# Side-chain changes in a minibinder for Thermus VapC45

The starting design was a helical minibinder of 64 residues, modelled against a VapC45 PIN-like domain-containing protein from Thermus. All structures here were computed, and every verdict on binding is a prediction drawn from a modelled interface rather than a measurement.

Target sequence: MSPVFFCDRNLGKGFGQKLRELGLAVELHDDHFAPDVSDEDLLRVVASRGWVVLTLDKRMRYRQEEKAAILRYRAGVILFPFPKNPQKGWLLVLASEFYQAQPQVQDFLQKTPPPFVARLRVDQSKSGRKRYRMEAIPLR

Starting binder sequence: MSYKERVARRLARRIRNRRERRAVFRAINQAAGFDDDDFVGRVAAAVSDDEDPELRREFARELY

Computed backbone of the complex, before any changes:
């Protein structure tokens, strides 16, 4: 059974649509929630459905409120890095990277039941070869 | 200036914290001319989760 990924609004519609085209099971924020749904209500519903939240990693963001909701509802969250100097199409590049990282993502999900927060790390060698890894972030 | 840029700048002026406001304006300036999804994603990443809940809801309603 493949996991279902829930795309937060900050990824835009193109990101999740790209992942669907690539064959991943994806749910989009606006199909399920009003634009101003609270973060806590969103997490409660998404976690109850067993969906893994995909969202952008905001700055050094890891608030105690958000950690508490993730723990309370046993949510799983994957954070994507945002570039310091974004180029046009950067969200579609992130979608492609998430797809290429699926072996690492699936391995992480198999070993790490909710609750979790993990950051997708993309390392690029001098030759331009990309390596992907999942970095779990402490909740406590 | 595009409609989404105008909305984003209007909302960003309401950010009280100067450091956070400057970060959001930098994001807007860096994403000027991007397609809507790229622009919105860049701005959303810059808006602090600690920001006033009412203002965050307005970003969600009017921009995202």
């Amino acid at each position: 059974m493949s996991p279902v990924f829930f795309c937060d609004r900050n990824l835009g519609k193109g990101f999740g649509q790209k992942l669907r085209e690539l064959g991943l099971a994806v749910e989009l924020h606006d199909d399920h929630f009003a634009p101003d749904v609270s973060d806590e209500d969103l997490l409660r519903v998404v976690a109850s459905r067993g969906w893994v939240v995909l969202t952008l990693d905001k700055r050094m963001r890891y608030r105690q409120e958000e950690k508490a909701a993730i723990l309370r509802y046993r949510a799983g969250v994957i954070l994507f890095p945002f570039p310091k100097n974004p180029q046009k199409g950067w969200l579609l590049v992130l979608a492609s990277e998430f797809y290429q990282a699926q072996p690492q993502v699936q391995d992480f999900l198999q070993k790490t039941p909710p609750p979790f927060v993990a950051r997708l790390r993309v390392d690029q060698s001098k030759s331009g070869r990309k390596r992907y890894r999942m970095e779990a972030i402490p909740l406590r | 200036m595009s409609y989404k840029e105008r909305v984003a700048r209007r909302l960003a002026r309401r950010i009280r914290n100067r450091r956070e406001r400057r970060a959001v304006f930098r994001a807007i300036n860096q994403a000027a001319g991007f397609d809507d999804d790229d622009f919105v994603g860049r701005v959303a990443a810059a808006v602090s989760d600690d920001e006033d809940p009412e203002l965050r809801r307005e970003f969600a309603r009017e921009l995202y």

The binder sat mainly on its third and fourth helices. Its F34, D38 and R42 lay along the target's stretch from F82 to W90, while its D37 met target residues G12 to G14. In the loop after helix 3, binder D49 and D50 formed salt bridges with target K58 and R63. Helix 4 brought arginines up to the target's acidic D36 and D39.

Each mutant was compared with the reference, meaning the best design up to that point, beginning with this one.

## 1. R57→M

The binder with R57→M was predicted to underperform the reference. In helix 4, the arginine had rested against target D36. The mutant could not be placed reliably on the target, so its contacts are unknown. Methionine is long but uncharged, and losing a positive charge beside an aspartate may have been the cost. R57 stayed.

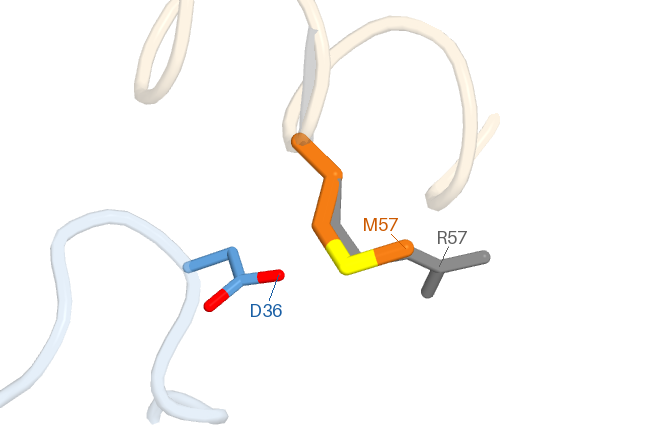
R57→M near target D36, with the mutant laid onto the earlier design's pose, the old side chain in gray, the new one in orange and the target in blue. Each close-up shows one of several predicted models, with close polar atoms joined by dashes; only those that persist from model to model count as bonds in the text.

## 2. D37→W

When D37→W was put into the binder, predicted affinity for the target fell. This helix 3 aspartate had touched target G12 and hydrogen-bonded to the backbone of K13 and G14. No dependable binding arrangement emerged with tryptophan, whose bulky ring probably could not replace those bonds. The change was dropped.

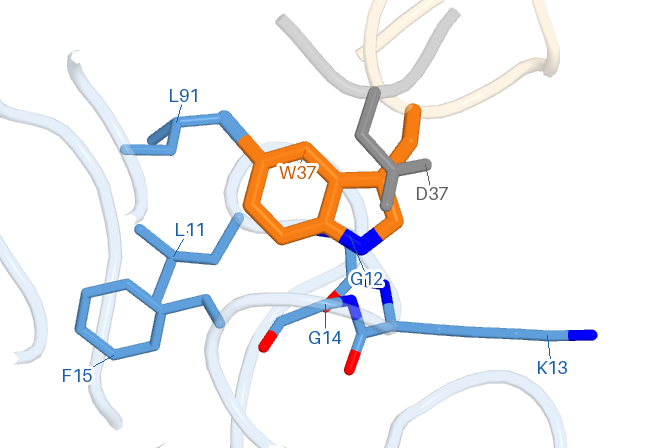
D37→W among target L11, G12, K13, G14, F15 and L91.

## 3. A60→K

The A60→K mutant, set against the reference, was predicted to be a far stronger binder. The helix 4 alanine had touched target P35 and used its backbone to hydrogen-bond with target R9. Lysine gave up P35 but kept that bond and reached farther across the target, lying against D36, hydrogen-bonding to the backbone of V37 and forming a salt bridge with D39. A long side chain with a positive tip apparently suited this acidic patch. The mutant became the reference.

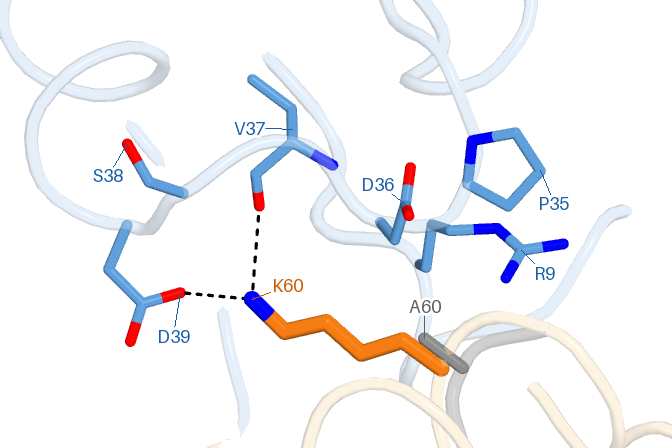
A60→K with target R9 and residues P35 to D39.

## 4. G41→Y

The binder with G41→Y was computed to fall far short of the reference. The glycine, in helix 3, had only grazed target N10, L56, W90 and L91, and the tyrosine mutant had no trustworthy placement. Sparse contacts at a glycine need not mean spare room: the helix may have passed too close to the target to admit a ring. G41 was kept.

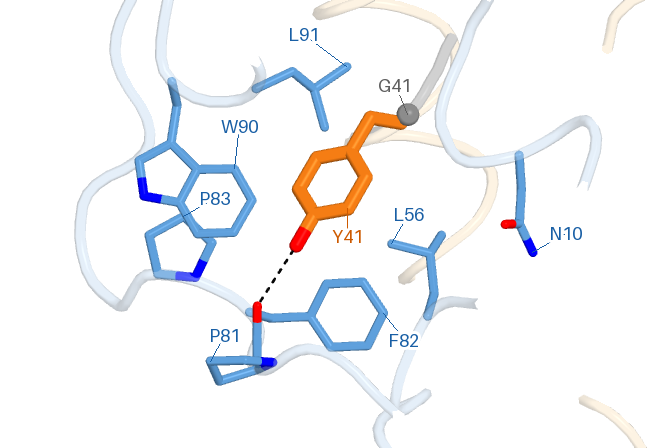
G41→Y with target residues including N10, L56, F82, W90 and L91.

## 5. E20→Q

With E20→Q in the binder, expected affinity held about level. The helix 2 glutamate had brushed target R59, and glutamine made no lasting contact with the target. Elsewhere, binder R56 moved away from the like charge of target K58, and binder R61 stopped packing against target D36. The charge at position 20 seemed to matter little, and the reference stood.

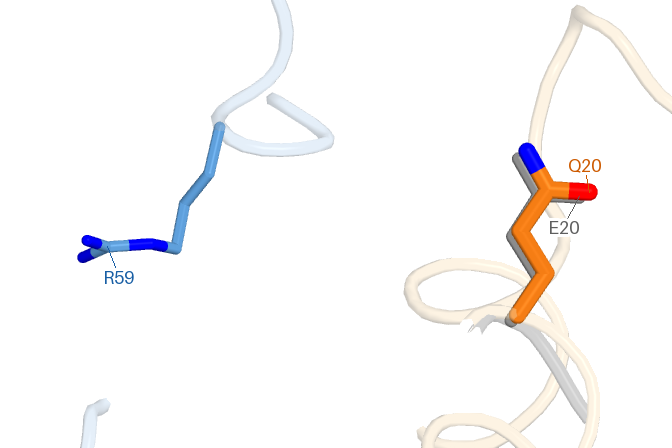
E20→Q beside target R59.

## 6. D37→N

Compared with the reference, the D37→N mutant was a far weaker binder in the prediction. Asparagine lost the hydrogen bonds to the target backbone and only skimmed G12, K13, G14 and L91. It is nearly the same size as aspartate, which points to charge and bonding rather than bulk. Target K13 and G14 begin a helix, where exposed backbone NH groups typically welcome a carboxylate. D37 stayed.

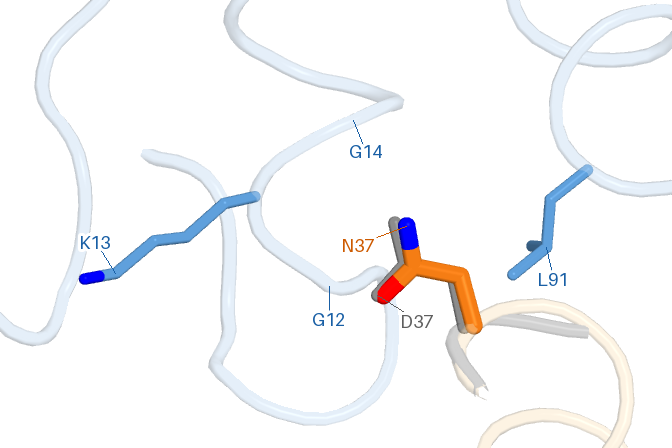
D37→N with target G12, K13, G14 and L91.

## 7. R42→V

The binder with R42→V was predicted to outbind the reference. From helix 3, arginine had lain against target F82 and P86. Valine kept both and added target W90. A compact nonpolar side chain plausibly fitted among these rings better than a flexible, charged one. Binder R56 also left the vicinity of target K58, although that had happened before without a gain. V42 joined K60 in the reference.

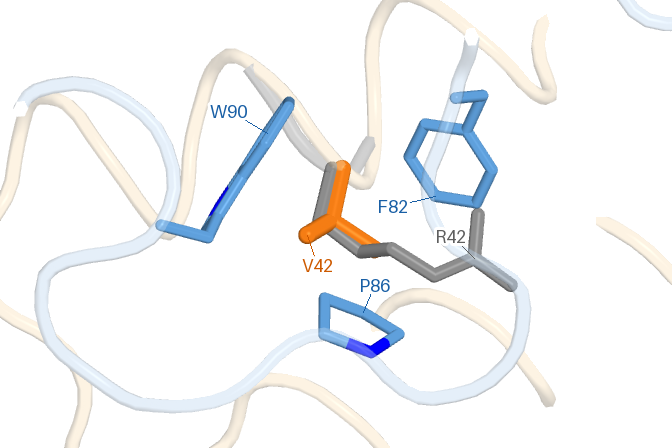
R42→V with target F82, P86 and W90.

## 8. A45→Y

When A45→Y went into the binder, modelled affinity rose. The helix 3 alanine had reached only target F82, whereas tyrosine also covered the target loop of D57, K58 and R59. The larger contact surface probably explains the gain, though other contacts shifted too. For example, binder K60 stopped packing against target D36, and binder Y64 traded its backbone bond to target R9 for contact with N10. Y45 was carried forward.

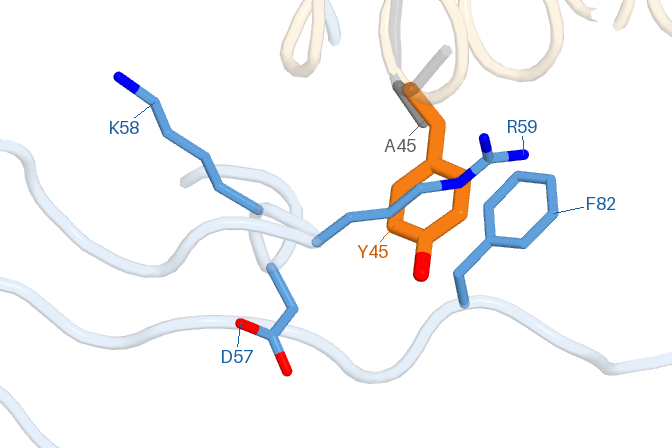
A45→Y with target D57, K58, R59 and F82.

## 9. D50→E

The D50→E mutant was computed to be a stronger binder than the reference. By this stage the loop residue met target R63 through a hydrogen bond from its own backbone, and glutamate did the same, so its direct contacts do not explain the result. Nearby, binder S48 gained a hydrogen bond to the backbone of target R59, suggesting that the loop had settled differently. E50 entered the reference.

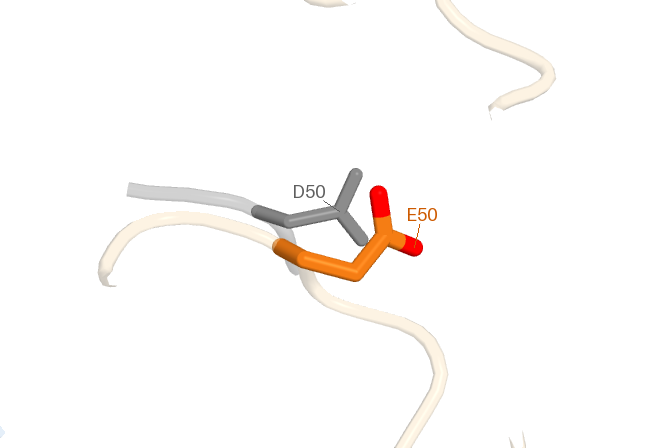
D50→E, with no target residue close enough to be drawn.

## 10. D37→H

The binder with D37→H was predicted to underperform the reference by a wide margin. Histidine leaned on target K13 but lacked aspartate's bonds to the target backbone. Binder S48 and D49 also lost contacts with target R59 and M60, and new contacts at binder Y45 and R56 evidently did not compensate. As with tryptophan and asparagine, the missing carboxylate was the likely cause. The change was discarded.

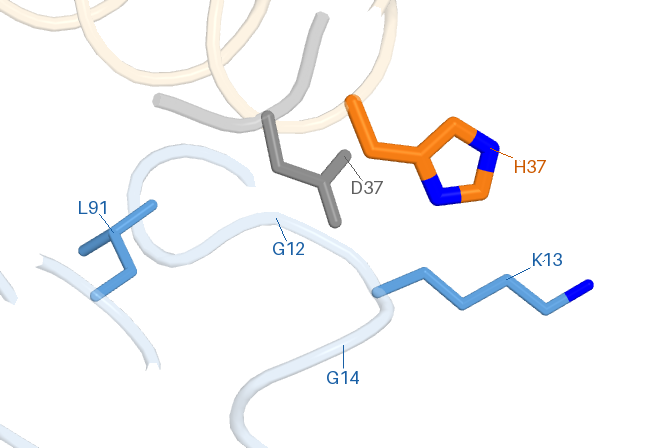
D37→H with target G12, K13, G14 and L91.

## 11. E51→D

Putting E51→D into the binder left predicted affinity about where it was. The loop glutamate had made only glancing contact with target R63, while aspartate formed a salt bridge with it. An added ion pair can bring little, perhaps because both charges give up favorable interactions with water to form it. The reference kept E51.

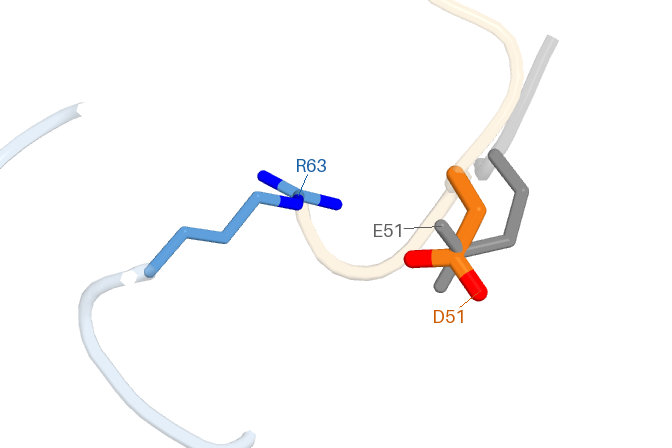
E51→D beside target R63.

## 12. R57→K

The R57→K mutant, set against the reference, was predicted to be a roughly equivalent binder. Lysine rested against target D36 just as arginine had. Taken with the earlier methionine result, this suggests that a positive charge mattered more at this helix 4 position than the group carrying it. R57 remained.

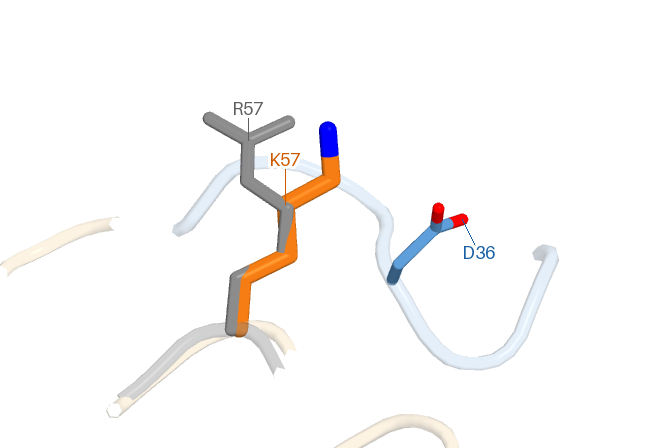
R57→K beside target D36.

## 13. Y45→F

The binder with Y45→F approximately matched the reference in computed binding. Phenylalanine, which is tyrosine without the hydroxyl, covered the same target residues: D57, K58, R59 and F82. The earlier gain over alanine therefore probably came from the ring. Y45 was retained.

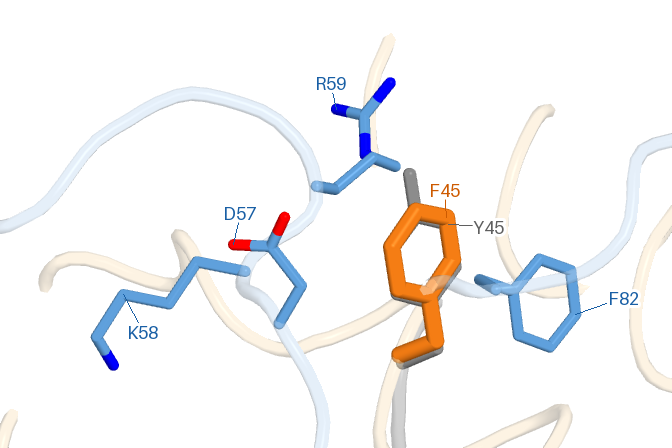
Y45→F with target D57, K58, R59 and F82.

## 14. Y64→R

When Y64→R was introduced, predicted affinity dropped. In the reference, the binder's C-terminal tyrosine lay against target R9 and once again hydrogen-bonded to it through the backbone. Arginine still touched R9, but lost the bond and put two positive charges together. Either effect could have outweighed a new contact between binder A44 and target N10. Y64 stayed.

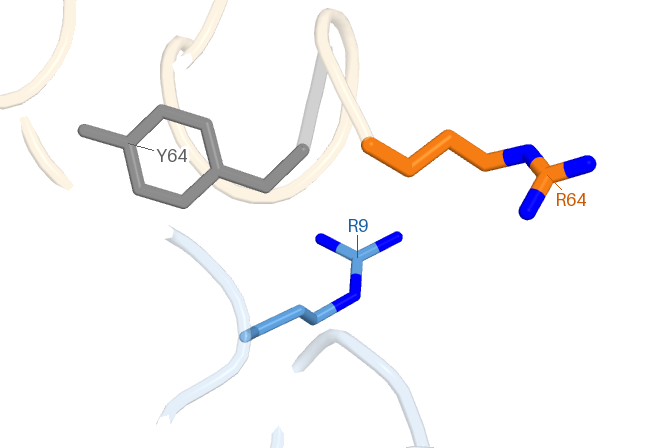
Y64→R beside target R9.

## 15. G41→L

Against the reference, the G41→L mutant was modelled as a far weaker binder. Where glycine had scarcely met the target, leucine pressed against N10, L11, L56, W90 and L91. Farther along, however, binder Y45 lost target D57, and binder S48 lost its contacts with target K58 and R59. Leucine, like tyrosine before it, may have been too large to let helix 3 seat closely. G41 was kept.

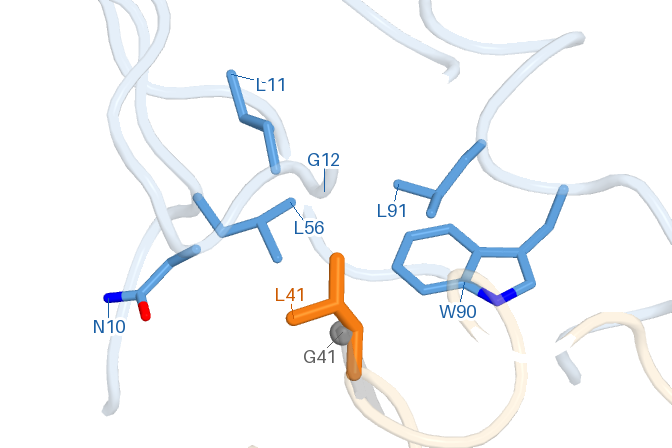
G41→L with target N10, L11, G12, L56, W90 and L91.

## 16. D38→V

The binder with D38→V was predicted to trail far behind the reference. This helix 3 aspartate had hydrogen-bonded to the backbone of target G89 and L91, nestled against G89 and W90, and bonded to W90 through its own backbone. Valine kept only the packing against W90. Binder F34 and V42 also lost that tryptophan, and binder R57 lost target D36. Valine's side chain cannot accept hydrogen bonds, which probably loosened an anchor for the surrounding interface. D38 stayed.

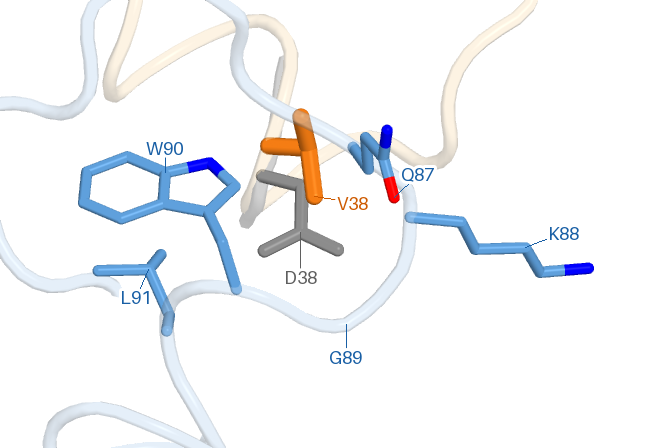
D38→V with target Q87, K88, G89, W90 and L91.

## The best design

The best design carried A60→K, R42→V, A45→Y and D50→E. Its interface was modelled with confidence, and it was predicted to bind far better than the start.

Final binder sequence: MSYKERVARRLARRIRNRRERRAVFRAINQAAGFDDDDFVGVVAYAVSDEEDPELRREFKRELY

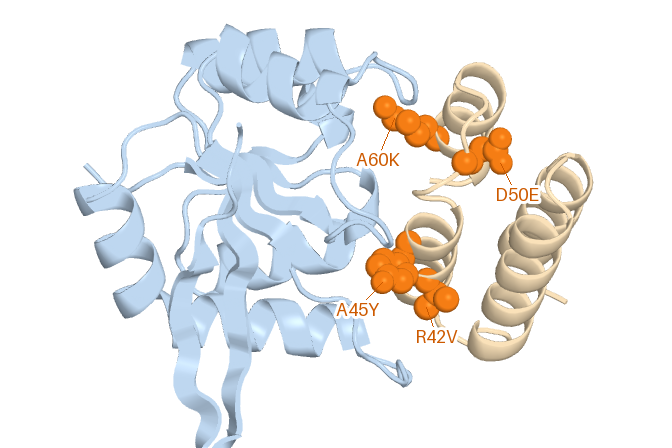
The whole final complex, with the target in pale blue, the binder in pale orange and the side chains that differ from the start as orange spheres.

## What this target wants from a binder

The predictions favored aspartates at binder positions 37 and 38, where they hydrogen-bonded to the target backbone, and glycine at 41. Beside these, they favored a compact nonpolar residue at 42 against target F82, P86 and W90, and an aromatic ring at 45 over target D57 to R59.

In helix 4, they favored positive side chains facing target D36 and D39: lysine at 60, and arginine or lysine at 57. Glutamate was preferred to aspartate at binder position 50, possibly through an effect on the loop, while conservative changes at 20 and 51 made little difference.

The predictions argued against replacing either anchoring aspartate, even with asparagine at 37, and against adding bulk at 41. They also disfavored removing the charge at 57 or placing arginine at 64 beside target R9.